Interviewer: The target is a DUF6924 domain-containing protein from Saccharopolyspora.

Target sequence: MKPFPTWDENSDMLLVRTDFSDDAVWRSVLSRMQGPTPEDEDEFTAEYLIVDDPAYAGLAKEQIYELTDPERGALFVVDKTTITDPEHPVWIVSVSDENERIDFRCLPEEAIGIENNLSMANMDLEEFHEAADSDGVFRGFED

Starting minibinder sequence: MRIIRRWVRRLERQTQGLPELNRRARDYEERVEDLLERYPDRADEKEQEALEENRGMWEPGMSREAAADFLEILIDRVQELLEA

This is the structural model for those sequences.
Amino acid sequence: MKPFPTWDENSDMLLVRTDFSDDAVWRSVLSRMQGPTPEDEDEFTAEYLIVDDPAYAGLAKEQIYELTDPERGALFVVDKTTITDPEHPVWIVSVSDENERIDFRCLPEEAIGIENNLSMANMDLEEFHEAADSDGVFRGFED
Amino acid sequence: MRIIRRWVRRLERQTQGLPELNRRARDYEERVEDLLERYPDRADEKEQEALEENRGMWEPGMSREAAADFLEILIDRVQELLEA
């Protein structure tokens, strides 16, 4: 199975699709992860390296570790749970060897902030993980 | 300087319809390449120092103009650290 592009090849945040059962939900989730278009808002937005290839359907966490350059640190995965759960929680998988391998979830709308903060080295993934709700889903920081 | 360069290029892509900001993004990219050429062994270290000093200053939902301003601050700081 072909590895995902390395960080050196393309340093954008990796977003991997592993469930192909509902294209409409996939596109809706992706739209929410990308946020408003530049035409609709003046906001600086997230950009992803999107892997939308049925060859990666149903990847287990161990396969994701094997296919992902550790230098990426983390990636987003849209899997069966994301597609089928009413809240559409997006999977976040840490692949960094420096930190404990963490995985948890976030609401699609929260992906923009996570992407921006990780890619600018402004925050660590652990800060979002610690702020996730008891069900493992990050729904934003409390004030 | 791979982090700052990535964000400058993203700003350039997101400002295709905003000529003034797009010009700023292209100028920032040129500055980053200049610093890398002049200081090939130290630029990445000083980038990390500048990013750490500004940790917590980035806010999601920042306007493209505010992002440009922040990138300029980072580039200015890296240059200052390299030339000090």

Designer: Nothing here is measured; the structures and outcomes alike are computed predictions.

Interviewer: Take R64L+A67V. Binder R64 touches target P38, E41, D42 and F44, and binder A67 rests against that F44. True or false: this mutant is predicted to bind less tightly than the start.

Designer: False; predicted binding is roughly equal, so the start remains our template. Both new residues meet target F44, and L64 keeps a backbone hydrogen bond to target D42, suggesting the arginine side chain is dispensable.

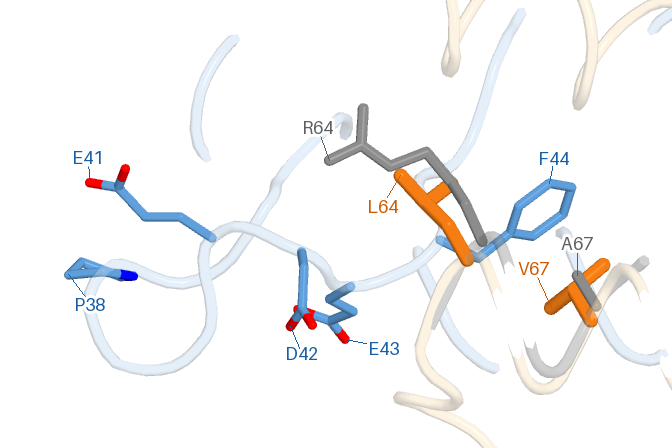
R64L+A67V near target P38, D42 and F44, with old side chains gray, new ones orange and target residues blue. Throughout, dashed lines are the polar contacts of just the one model drawn; the text counts only contacts that most of the models share.

Interviewer: Binder W7 contacts target F44, N116 and M120 and hydrogen-bonds to S119. Tag W7M: better, worse or tie.

Designer: Better, as modelled, and it becomes the template. M7 still touches target F44, S119 and M120 without the hydrogen bonds. A flexible, nonpolar chain may fit more comfortably.

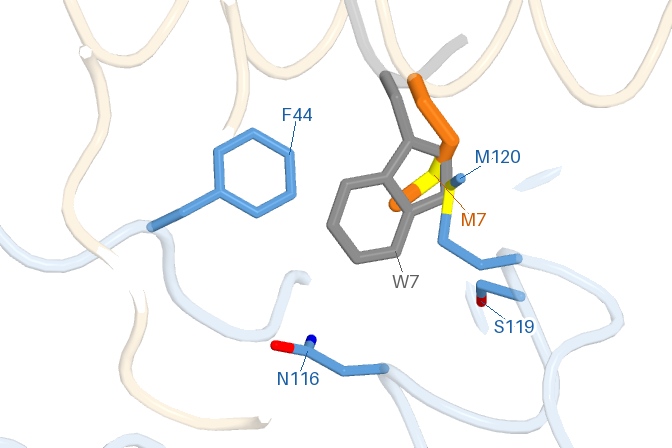
W7M beside target F44, N116, S119 and M120.

Interviewer: Binder Q14 hydrogen-bonds to target T45 and E47, while binder L71 touches target M120. Does Q14E+L71Y push predicted affinity up or down?

Designer: Sharply down, and no reliable binding arrangement emerges. Glutamate might repel target E47, or tyrosine might crowd the interface; their effects can't be separated.

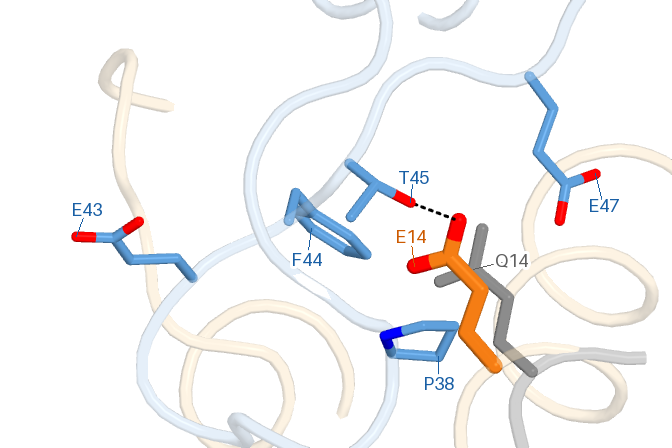
Q14E near target F44, T45 and E47.

Interviewer: Binder R10 forms salt bridges with target D12 and E115; binder S63 grazes the target's D42–F44 loop. What is the predicted effect of R10Y+S63W?

Designer: Negative. Y10 hydrogen-bonds to target E115 and N116, and W63 reaches target F44 and N116. Losing the charge pairing plausibly hurts, though either substitution could be responsible.

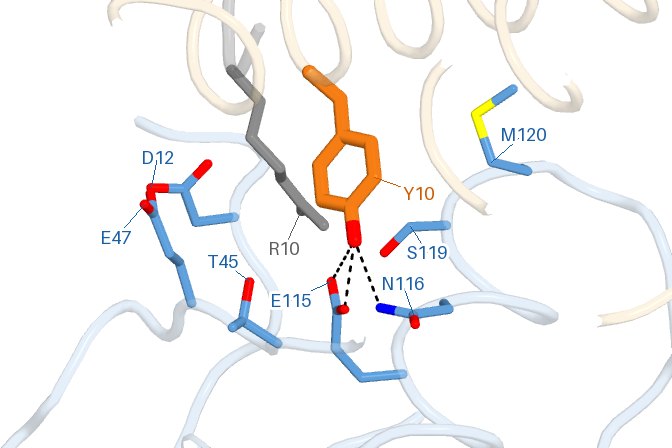
R10Y among target D12, E115, N116 and M120.

Interviewer: Binder F70, in helix 4, leans on target M120. True or false: F70Y weakens predicted binding.

Designer: False; it is expected to bind more tightly and joins the template. Y70 touches the same methionine, so the contacts don't explain the gain.

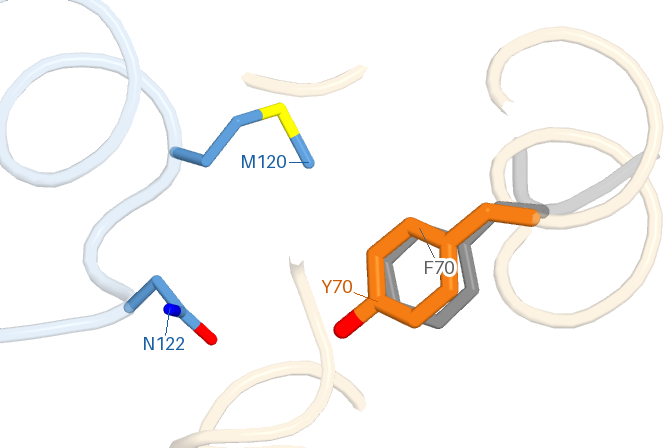
F70Y beside target M120 and N122.

Interviewer: Q14R+R64L changes the binder's glutamine at target T45 and E47, and its arginine at target E41, D42 and F44. Better, worse or tie?

Designer: Worse, by prediction. R14 hydrogen-bonds only to the target's E43 backbone, while L64 lies along that loop. Since R64L was tolerated earlier, I suspect the lost glutamine bonds.

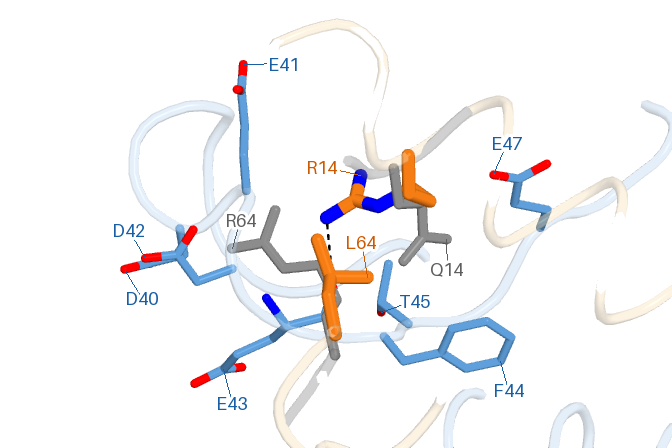
Q14R+R64L near target D42, E43, F44, T45 and E47.

Interviewer: Binder loop residue P60 sits against target G113. Which way does P60V move predicted affinity?

Designer: Far down. V60 meets target F141 instead, and binder M7 and R10 leave target F44. Proline's rigidity may hold the loop in a shape that seats the binder.

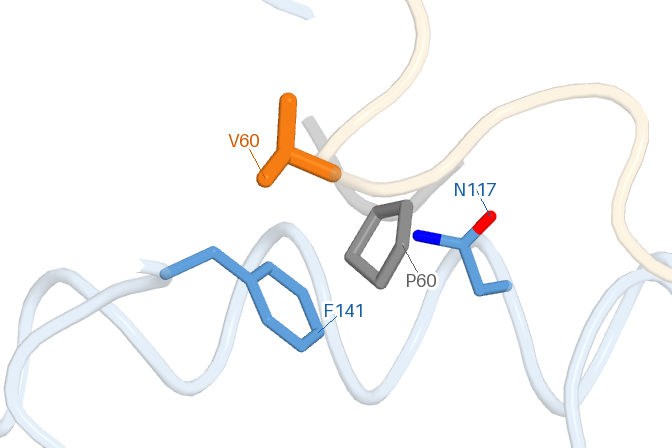
P60V near target N117 and F141, with the old binder overlaid on the new pose.

Interviewer: Binder R6 hydrogen-bonds to the target's S119 backbone, and binder S63 skims target D42 to F44. What does R6P+S63P do to predicted binding?

Designer: The effect is positive, and both enter the template. P6 nestles against target W7 and S11, while P63 still makes little contact. New packing or a stiffer backbone could help, but neither proline can be credited alone.

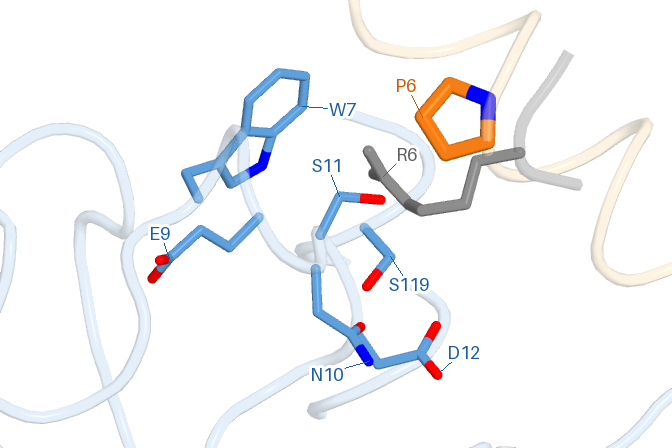
R6P near target W7, S11 and S119.

Interviewer: Binder loop residue W58 lies against target F44, M120 and N122. True or false: W58F is predicted to bind less tightly than the template.

Designer: False; they come out about level, and the template keeps W58. F58 retains those contacts and adds target N116, so a smaller aromatic ring seems sufficient.

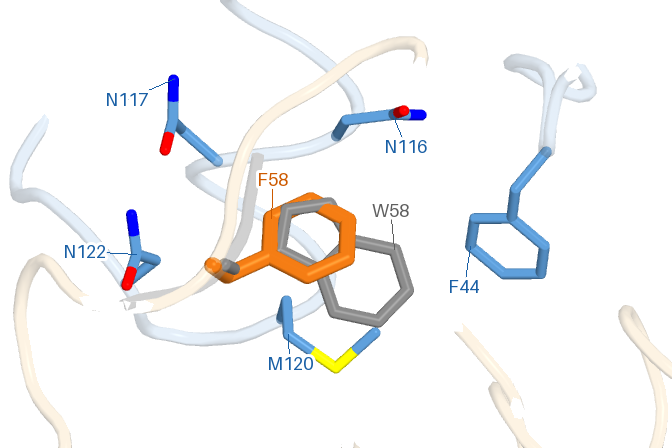
W58F among target F44, N116, M120 and N122.

Interviewer: Binder P60 now touches target G113 and N116. How would you tag P60S?

Designer: Much worse in the prediction. The S60 backbone hydrogen-bonds to target N117, but binder M7, R10 and L11 all lose target F44. As with valine, the loop probably misses proline's constraint.

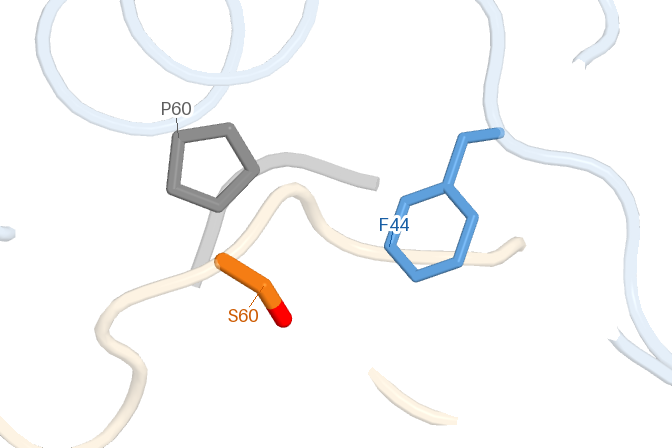
P60S and target F44, with the old binder superimposed on the new pose.

Interviewer: Binder G56 hydrogen-bonds through its backbone to target N122. Your opinion on G56E: affinity up or down?

Designer: Steeply down, as computed. E56 has no lasting target contact, and binder R55 loses its salt bridges to target D124 and E127. The loop may need glycine's backbone freedom, and those acids may repel glutamate.

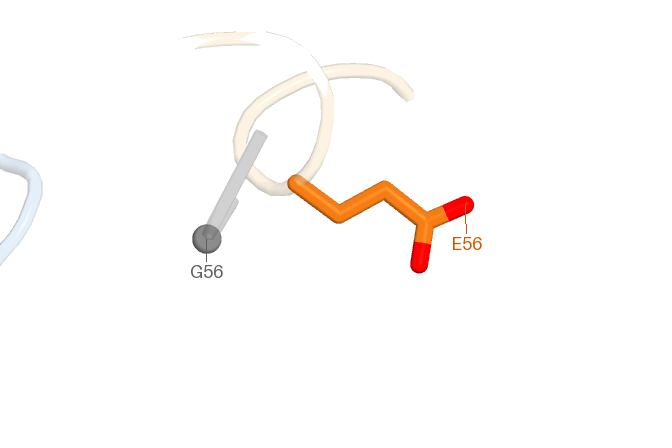
G56E with the old binder laid over the new pose and no target residue near enough to draw.

Interviewer: Binder R2 touches target W7 and pairs with target E71; binder W58 contacts target F44, M120 and N122. What is the predicted effect of R2L+W58H?

Designer: Strongly negative. L2 keeps target W7 but loses the salt bridge, and H58 retains only a backbone bond to target N122. Histidine may be too polar for this patch, though the lost charge could also matter.

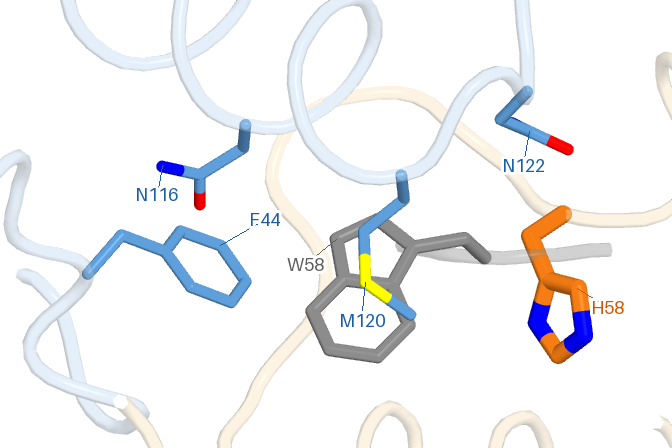
W58H near target F44, M120 and N122.

Interviewer: Binder R10 pairs with target E115, and binder M62 shares a backbone hydrogen bond with target F44. True or false: R10W+M62I loosens predicted binding.

Designer: True, by a wide margin. W10 spreads over target F44, N116, S119 and M120, with a hydrogen bond to E115 replacing the salt bridge. I62 has no stable contact. Either the missing charge or isoleucine's branching in the loop might be responsible.

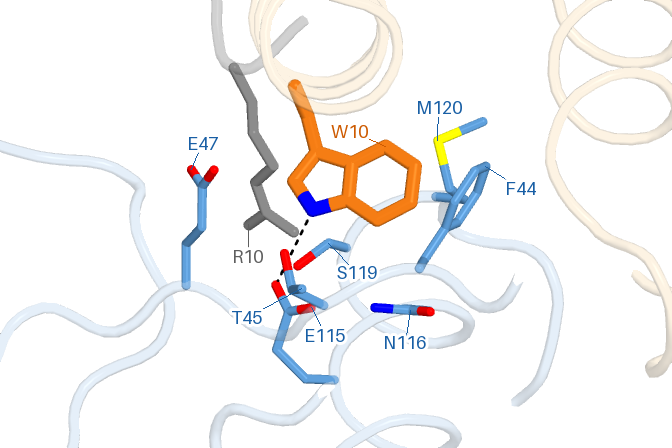
R10W among target F44, E115, N116, S119 and M120.

Interviewer: Binder M7 touches target F44, S119 and M120, while binder R64 bonds to the backbone of the target's P38–E43 stretch. Is M7W+R64L better, worse or a tie?

Designer: Predicted to be far worse. The restored tryptophan hydrogen-bonds to target S119 and L64 holds the loop, but binder R13 loses its salt bridge to target D12. This fits the earlier preference for methionine, without isolating it.

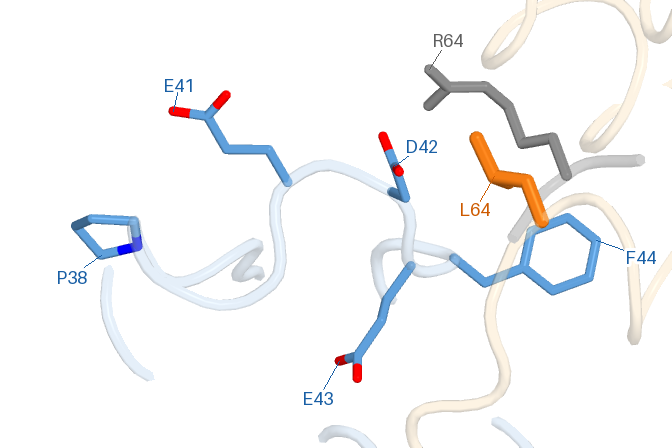
R64L beside target P38, D42, E43 and F44.

Interviewer: Binder L11, in helix 1, rests on target F44. Does L11F raise or lower expected affinity?

Designer: It lowers it greatly. F11 finds no steady partner, and binder M7 and R10 also lose target F44. The ring is probably too bulky, displacing the helix.

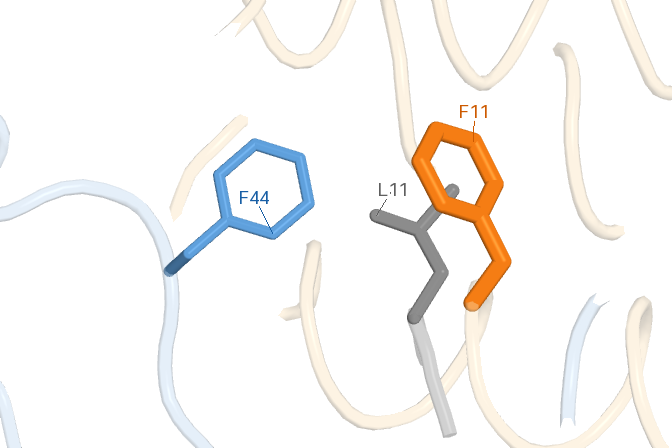
L11F and target F44.

Interviewer: R10I+L11R replaces two binder residues touching target F44, the first also paired with target E115. Its predicted effect, briefly?

Designer: Very negative, with no dependable placement on the target. Removing a salt bridge and putting a charge into a nonpolar site could each be costly.

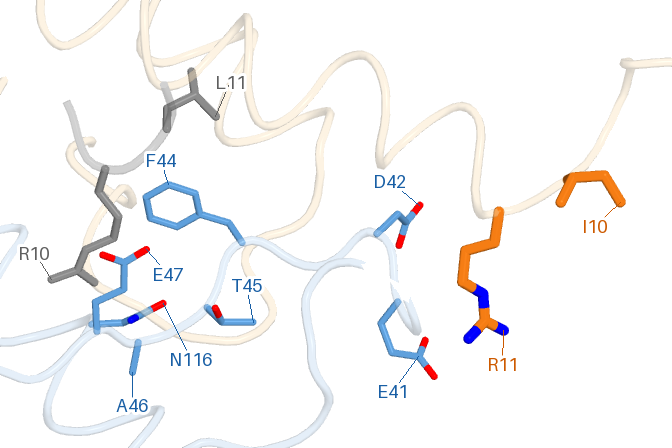
R10I+L11R laid onto the earlier design's pose, near target F44, T45 and E47.

Interviewer: Binder W58 meets target F44, M120 and N122, and binder R64 grips the target loop around D42. True or false: W58F+R64L binds less tightly in the prediction.

Designer: False; modelled binding is tighter, and both are kept. F58 adds target N116, which also hydrogen-bonds to the binder's G61 backbone, and L64 covers target D42 to F44. W58F alone tied, so leucine appears to help in this setting. Binder M7 and L11 lose target F44 even here, so those losses alone can't explain the earlier setbacks.

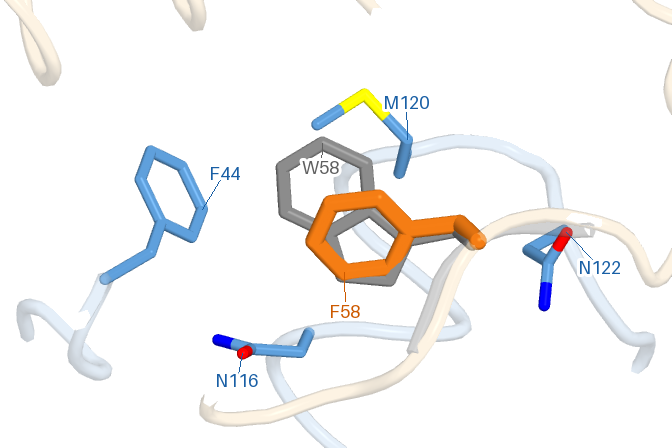
W58F beside target F44, N116, M120 and N122.

Interviewer: Which design comes out best overall?

Designer: The one carrying R6P+W7M+W58F+S63P+R64L+F70Y. It is predicted to bind far better than the start, with a confidently modelled interface.

Final sequence: MRIIRPMVRRLERQTQGLPELNRRARDYEERVEDLLERYPDRADEKEQEALEENRGMFEPGMPLEAAADYLEILIDRVQELLEA

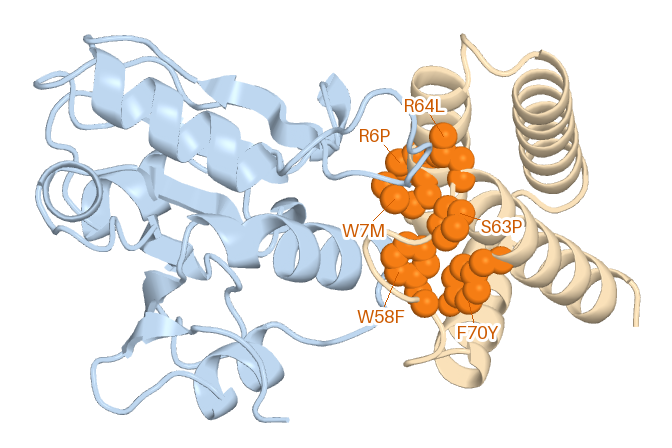
The final complex, with the target pale blue, the binder pale orange and side chains that differ from the start as orange spheres.

Interviewer: So what does this target want from a binder?

Designer: The predictions favor well-fitted nonpolar side chains around target F44 and M120. On the binder, that means methionine over tryptophan at 7, leucine at 11, phenylalanine or tryptophan at 58, and leucine at 64 when paired with F58. Tyrosine is preferred at 70.

Around that core, they favor polar partners for an acidic surface: binder R10 for target E115, binder R13 for target D12 and E47, binder R55 for target D124 and E127, and neutral binder Q14 for target T45 and E47. Backbone shape also seems to matter, with binder G56 bonding to target N122, proline at 60, and prolines at 6 and 63 as a pair.

They argue against replacing binder G56 or P60, or enlarging L11. Mutants that remove binder R10 or Q14, or put histidine at 58, also fare poorly, though each carries a second substitution.